Student: The target is Protein cef: MKRKIVQNCTNDEFEDVLFDPNLVVVQKEHTSKFTHLTSVYVYEKVGDKQPIYGVFREITEDGTTYWKEIY

The starting antibody Fv is: VH: QVQLQQSGPRLVRPSQTLSLTCAISGDSISSYRSEWSWIRQSPSRGLEWLGRTDSRRPWLDDYAVSVKSRITVNPDTSRNQFTLQLNSVTPEDTALYYCARVVISYGSLKFYIDYWGQGTLVTVSS VL: QSALTQPASVSGSPGQSITISCTGTSSDIGGFNFVSWYQQHPDKAPKVLLYEFNKRLSGVSSRFSGSKSGNTASLTISGLQAEDQADYHCSSLTIYGDVVFGGGTKLTVL

Backbone model:
């Protein structure tokens, strides 16, 4: 499947994924003058080249938003 | 300051491969929140998105259904450029081709195309 | 053939307001607020005016405004001027990540 689906995500759903010890995840941070983005990519198994979904938190001066991308 | 400079042939014969290159200056192909696309325009069909590359997340590369079987968009991070290859062209592929930078952020709800190449009018004809 | 439907043409006199519609589906216009509008003068690349259906890019005149209801987005140009004569395109990012365009609208200033 090459298409992605974007969905809303709550803070609780984001934290459930980020802190779940049973998930295979890669966490990435991007910080600029205006934004702080935390990206949590979930993989089916260790060594996979593509994630199966991701959850995201973006902090800006306008507030914090969360979303999920399904791959 | 950001400039997209296109190069490639303006005349291509039917059944051949159309190849165009877009060189990026003033920005990086790997920049945060940017996707790089090819878009074409014809009098009969208007603007038509063809495909994208995301050098940071290559699993997100995708193409329009109408051309998916014939198209490749390839990044070249070492040269800070990306290419279009469209195979098996017909006269219906005659169009003005643009490369473009797409700014996208789902969290900040941004989607727009802010920099376009100069355009290359490609004629497919015998 | 265009994924989004725009009127082929619209006209107005200097000083008037005009509105250009862009209608899609729940998978594009109706799915997210990812709608952008572009102005294109002859022989030039498109220039973005609005994103998120109603937010202006820096340097874009406040005479350009946008709205959205259901599957239809609208661009309104108030205080119409001669230099507004151009083609106008709407675009959407679909819920699947595709970029789609309207067929374009030719604005004639009378």
């Amino acid at each position: 499947m090459k298409r992605k689906i974007v969905q809303n995500c709550t803070n609780d759903e984001f934290e459930d994924v980020l802190f779940d010890p049973n998930l295979v995840v890669v966490q990435k941070e991007h910080t600029s003058k205006f934004t702080h983005l935390t990206s949590v990519y979930v993989y089916e198994k260790v060594g996979d080249k593509q994630p199966i979904y991701g959850v995201f938190r973006e902090i800006t001066e306008d507030g914090t938003t969360y979303w999920k991308e399904i791959y | 300051q950001v400039q997209l400079q296109q190069s490639g042939p303006r005349l291509v014969r039917p059944s051949q491969t159309l190849s165009l290159t877009c060189a990026i200056s003033g920005d990086s192909i790997s920049s945060y929140r940017s996707e790089w696309s090819w878009i074409r325009q014809s009098p009969s069909r208007g603007l038509e998105w063809l495909g994208r590359t995301d050098s940071r997340r290559p699993w997100l590369d995708d193409y329009a259904v109408s051309v998916k079987s014939r198209i490749t968009v390839n990044p070249d991070t070492s040269r800070n450029q990306f290419t279009l290859q469209l195979n098996s062209v017909t006269p219906e592929d005659t169009a003005l081709y643009y490369c473009a930078r797409v700014v996208i952020s789902y969290g900040s709800l941004k989607f727009y195309i802010d920099y376009w190449g100069q355009g290359t009018l490609v004629t497919v004809s015998s | 053939q265009s994924a989004l439907t725009q009127p082929a043409s619209v006209s107005g006199s200097p000083g008037q307001s005009i509105t250009i519609s862009c209608t899609g589906t729940s998978s594009d216009i109706g799915g997210f607020n990812f709608v952008s509008w572009y102005q294109q003068h002859p022989d030039k690349a498109p220039k973005v005016l609005l994103y998120e259906f109603n937010k202006r890019l820096s340097g874009v005149s406040s005479r350009f405004s946008g709205s959205k209801s259901g599957n239809t987005a609208s661009l309104t140009i108030s205080g119409l001027q001669a230099e507004d004569q151009a083609d106008y395109h709407c675009s959407s990012l679909t819920i699947y990540g595709d970029v789609v365009f309207g067929g374009g609208t030719k604005l004639t200033v009378l």

How does it sit?

Tutor: Every structure and outcome here is computed, with no experiment behind it. Numbering runs sequentially along each chain. Heavy Trp59 rests against target Tyr41, Gln50, Pro51 and Tyr71, while heavy Arg57 and Arg33 pair with target Glu69 and Glu58, respectively. CDR-H3 reaches target Lys4, Val6, Glu58 and Trp67, and the light chain meets the target's N-terminal loop.

Student: Light Phe32 touches target Val6, and light Tyr96 target Arg3. If light F32Y + Y96F were built, would it beat the start?

Tutor: Probably not; they'd be even. Light Tyr32 hydrogen-bonds to the target's Val6 backbone, and light Phe96 keeps the Arg3 contact. Adding one hydroxyl and removing another may cancel, or neither may matter much. The start remains the incumbent.

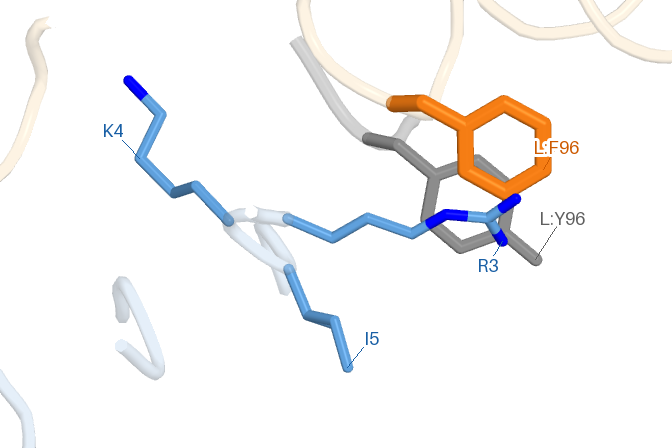
Light Y96F beside target Arg3, Lys4 and Ile5, with the old side chain gray, the new orange and the target blue. Only one of the repeated predictions is pictured each time, with dashes for its possible hydrogen bonds; the text counts only contacts that most of the models share.

Student: Heavy Ser105 hydrogen-bonds to target Glu58, and light Phe32 meets target Val6. What does heavy S105N + light F32Y do to affinity?

Tutor: Predicted affinity increases, making this the incumbent. Heavy Asn105 keeps the Glu58 bond, while light Tyr32 lies against target Ile5 and bonds to its backbone. The pose shifts: heavy Glu35 pairs with target Arg3, and heavy Tyr106 leaves target Lys4 and Val6. The new polar contacts may help, but neither edit earns sole credit.

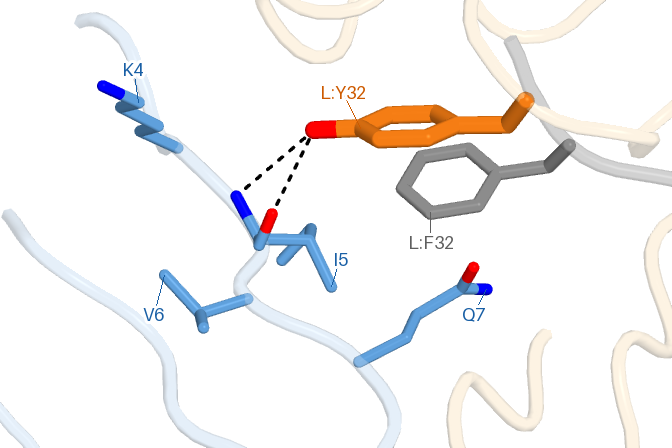
Light F32Y beside target Lys4, Ile5, Val6 and Gln7.

Student: Heavy Arg57 contacts target Tyr41 and Glu69, and heavy Leu60 target Arg3 and Tyr71. How would heavy R57K + L60F fare?

Tutor: Likely worse than the incumbent. Both replacements keep those partners. Elsewhere, light Tyr32 loses its packing against target Ile5 while other contacts form, so the cause is unclear.

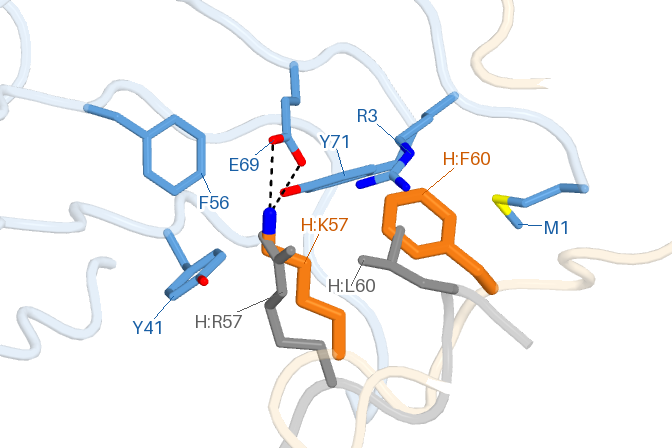
Heavy R57K + L60F near target Arg3, Tyr41, Glu69 and Tyr71.

Student: Heavy Arg33 pairs with target Glu58, and heavy Gly107 grazes target Thr65 and Trp67. How would binding shift with heavy R33L + G107R?

Tutor: It is predicted to weaken. Heavy Leu33 has no lasting partner, while heavy Arg107 gains target Thr60, Asp62 and Thr65. However, heavy Asn105 and Tyr106 lose their bonds to target Glu58 and Gln7, respectively. Replacing the flexible glycine may disturb the loop more than the new contacts repay.

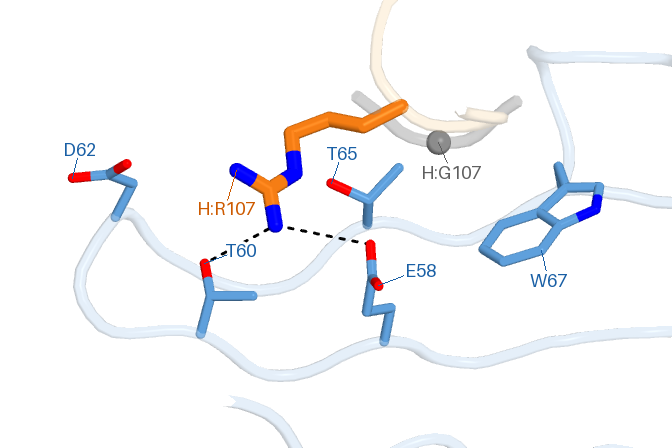
Heavy G107R near target Thr60, Asp62 and Thr65.

Student: Heavy Arg33 and Glu35 form salt bridges with target Glu58 and Arg3. Does heavy R33K + E35R improve affinity?

Tutor: No, predicted affinity drops sharply, and no reliable pose emerges. Charge reversal plausibly sets heavy Arg35 against target Arg3, which already has heavy Arg52 and Arg57 nearby.

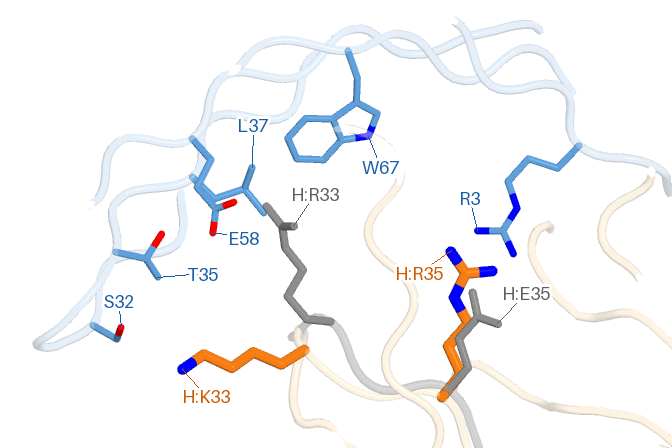
Heavy R33K + E35R laid onto the incumbent's pose, near target Arg3 and Glu58.

Student: Heavy Trp59 covers target Tyr41, Gln50, Pro51 and Tyr71, and heavy Leu60 meets target Arg3 and Tyr71. Is the heavy W59F + L60W mutant a weaker or stronger partner?

Tutor: Much weaker, the prediction suggests, with its placement uncertain. Phenylalanine may cover too little of that patch, and tryptophan next door may crowd it.

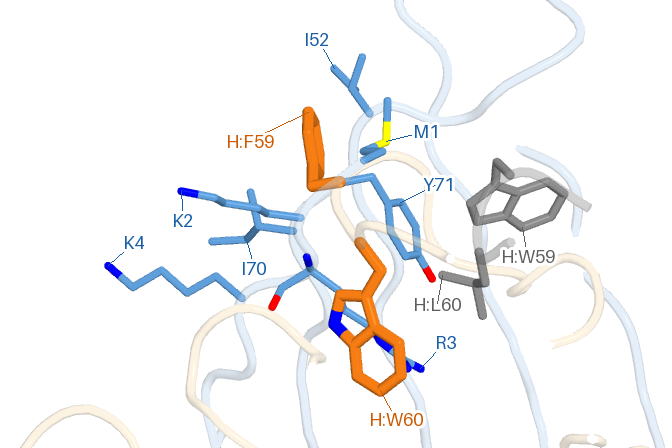
Heavy W59F + L60W laid onto the incumbent's pose, near target Arg3, Lys4 and Tyr71.

Student: Heavy Arg33 pairs with target Glu58, and heavy Tyr106 contacts target Arg3, Ile5, Gln7 and Trp67. Would heavy R33K + Y106I beat the incumbent?

Tutor: Probably not; they're predicted to tie. Heavy Lys33 loses the salt bridge. Heavy Ile106 gives up target Arg3 but keeps the rest, and light Ile95 gains a backbone bond with target Ile5. Since R33K is tolerated here, E35R looks the likelier cause of the earlier drop.

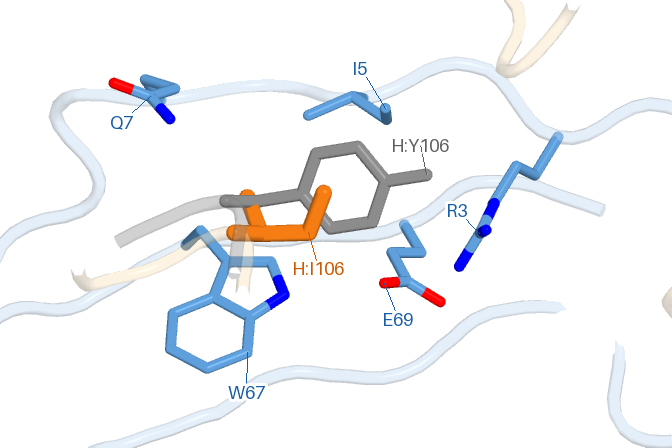
Heavy Y106I near target Arg3, Ile5, Gln7 and Trp67.

Student: Heavy Tyr32 rests on target His30 and Leu37, and heavy Trp59 on the patch around target Pro51. How does heavy Y32K + W59L affect affinity?

Tutor: Computed affinity decreases greatly, leaving no trustworthy pose. Removing both aromatic rings probably costs packing at two sites, though their effects can't be separated.

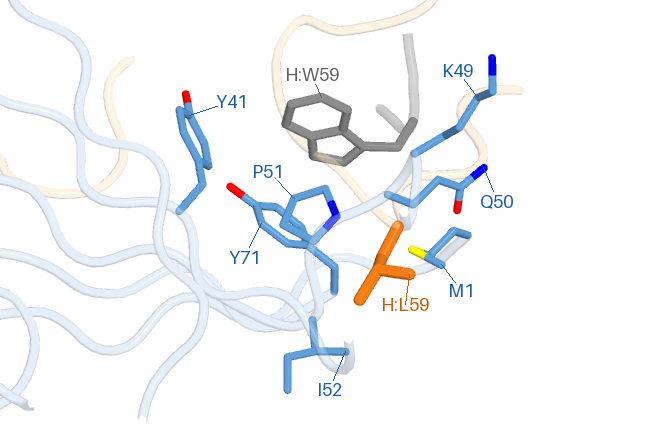
Heavy W59L laid onto the incumbent's pose, near target Tyr41, Gln50, Pro51 and Tyr71.

Student: Heavy Ile104 and Phe111 have no persistent target contact. How would a mutant carrying heavy I104V + F111Y fare?

Tutor: Likely better, and it becomes the incumbent. Neither new residue holds the target, but heavy Arg57 gains a hydrogen bond to target Tyr41. The benefit may be indirect, through the shape of CDR-H3; the contacts don't settle it.

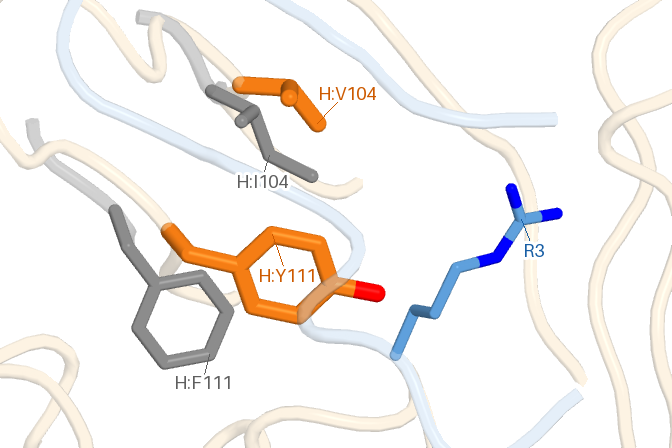
Heavy I104V + F111Y, with target Arg3.

Student: Heavy Tyr106 now lies against target Val6, Trp67 and Glu69, and light Gly31 brushes target Lys4. How would binding shift with heavy Y106H + light G31L?

Tutor: It is expected to weaken greatly. Heavy His106 keeps only target Trp67, light Leu31 finds no stable partner, and heavy Arg57 loses its bond to target Tyr41. The smaller, more polar histidine may pack poorly, though losing the glycine could also hurt.

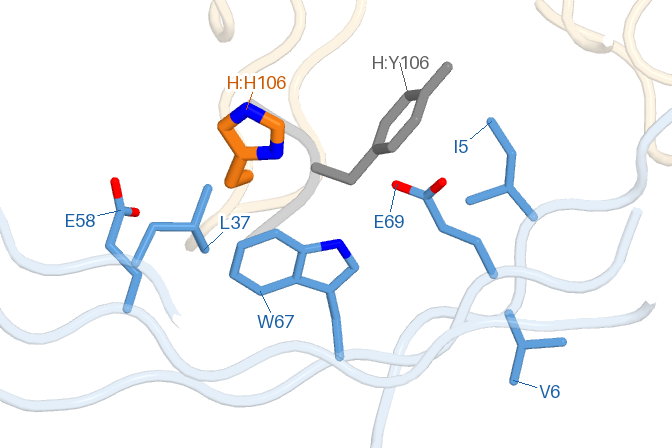
Heavy Y106H near target Val6, Trp67 and Glu69.

Student: Heavy Arg33 still pairs with target Glu58, and heavy Tyr106 meets target Val6, Trp67 and Glu69. Does heavy R33I + Y106F improve affinity?

Tutor: No, modelled affinity is steady, so the incumbent stays. Heavy Ile33 loses contact, while heavy Phe106 preserves the packing. Both the salt bridge and the hydroxyl seem dispensable.

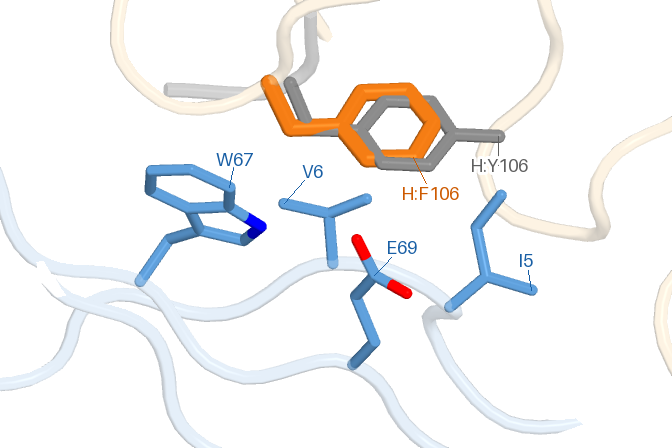
Heavy Y106F near target Ile5, Val6, Trp67 and Glu69.

Student: Heavy Tyr32 now touches only target His30, beside the bridge from heavy Arg33 to target Glu58. Is heavy Y32F + R33G weaker or stronger?

Tutor: Stronger, by prediction, and it becomes the incumbent. Heavy Phe32 reaches both target His30 and Leu37, while the salt bridge disappears. Glycine's flexibility might let the less polar ring settle better, but either edit could be responsible.

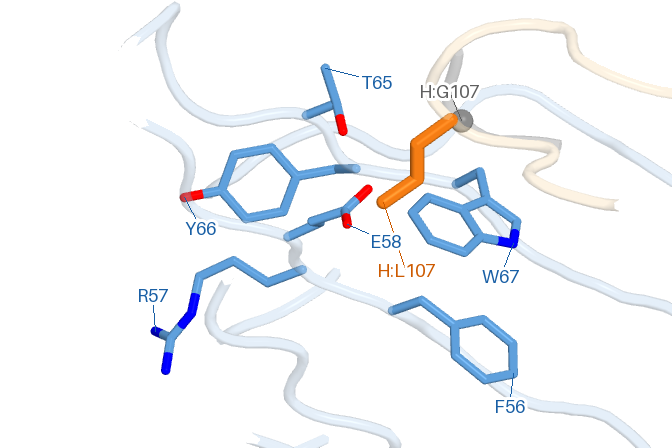
Heavy G107L laid onto the earlier pose, near target Thr65 and Trp67.

Student: Step back to just before that change, when heavy Tyr32 touches target His30 and heavy Gly107 skims target Thr65 and Trp67. Would heavy Y32N + G107L, the mutant that precedes it, beat that earlier incumbent?

Tutor: Probably not; it is predicted to fall far short, without a dependable pose. Asparagine may lose the ring's packing, and leucine may strain CDR-H3.

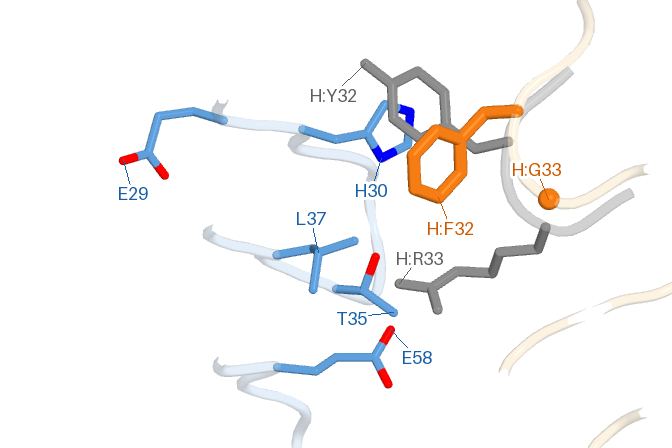
Heavy Y32F + R33G near target His30, Leu37 and Glu58.

Student: In the incumbent carrying heavy Y32F + R33G, heavy Trp59 still covers the patch around target Pro51, and light Leu93 grazes target Ile5. What does heavy W59Q + light L93Y do to affinity?

Tutor: Predicted affinity decreases steeply, and the placement is unresolved. Every mutant replacing heavy Trp59 behaves this way, suggesting its broad ring is an anchor, although each carries another edit.

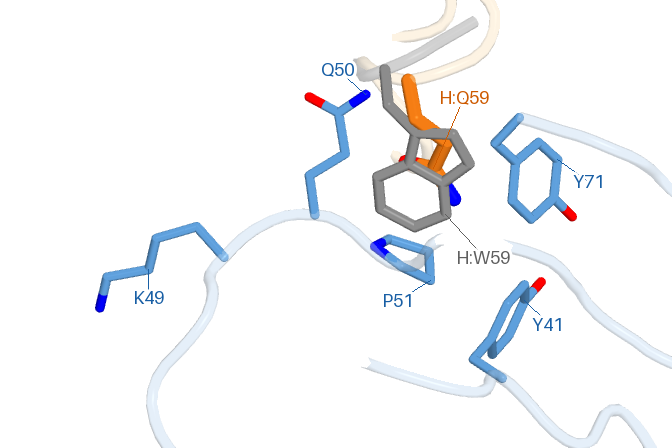
Heavy W59Q laid onto the incumbent's pose, near target Tyr41, Gln50, Pro51 and Tyr71.

Student: Light Ile95 rests on target Lys4 and shares a backbone bond with target Ile5, while light Asp98 just reaches target Lys2. How would light I95V + D98S fare?

Tutor: Likely worse. Light Val95 only brushes target Arg3, and light Ser98 has no lasting contact. The pose shifts, and heavy Arg57 loses hydrogen bonds to target Tyr41 and Tyr71. Isoleucine's extra bulk may keep the backbones aligned, and aspartate may suit this positively charged target loop.

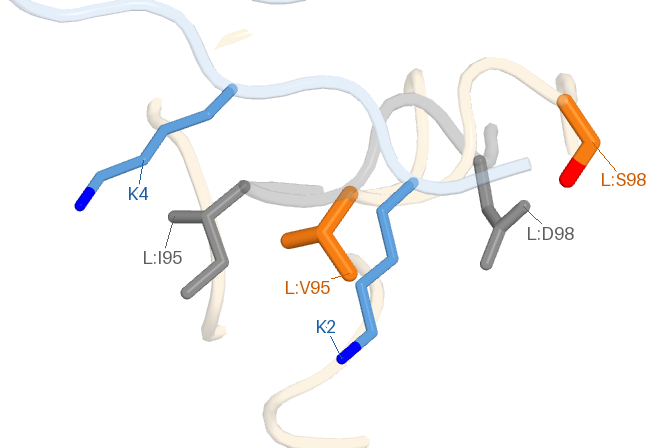
Light I95V + D98S near target Lys2 and Lys4.

Student: Which design comes out best?

Tutor: The one with heavy Y32F + R33G + I104V + S105N + F111Y and light F32Y. It is predicted to bind far better than the start, with moderate confidence in its interface: VH: QVQLQQSGPRLVRPSQTLSLTCAISGDSISSFGSEWSWIRQSPSRGLEWLGRTDSRRPWLDDYAVSVKSRITVNPDTSRNQFTLQLNSVTPEDTALYYCARVVVNYGSLKYYIDYWGQGTLVTVSS VL: QSALTQPASVSGSPGQSITISCTGTSSDIGGYNFVSWYQQHPDKAPKVLLYEFNKRLSGVSSRFSGSKSGNTASLTISGLQAEDQADYHCSSLTIYGDVVFGGGTKLTVL

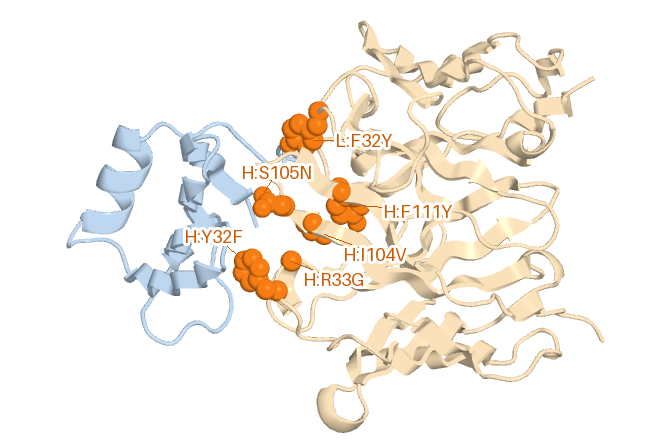
The final complex, with the target pale blue, the binder pale orange and the changed side chains as orange spheres.

Student: What does this target want?

Tutor: The predictions favor heavy Trp59 across target Tyr41, Gln50, Pro51 and Tyr71, with heavy Leu60 alongside and heavy Arg57 paired with target Glu69. They favor an aromatic ring at heavy 32 against target His30 and Leu37, a hydrogen-bond donor at heavy 105 for target Glu58, and a largely hydrophobic side chain at heavy 106 against target Trp67. Light Tyr32, Ile95 and Tyr96 hold the target's N-terminal loop, partly through its backbone. The salt bridge from heavy 33 appears unnecessary.

Paired edits blur individual blame, but the predictions argue against shrinking heavy Trp59, placing positive charge at heavy 35, or putting a bulky side chain in place of heavy Gly107.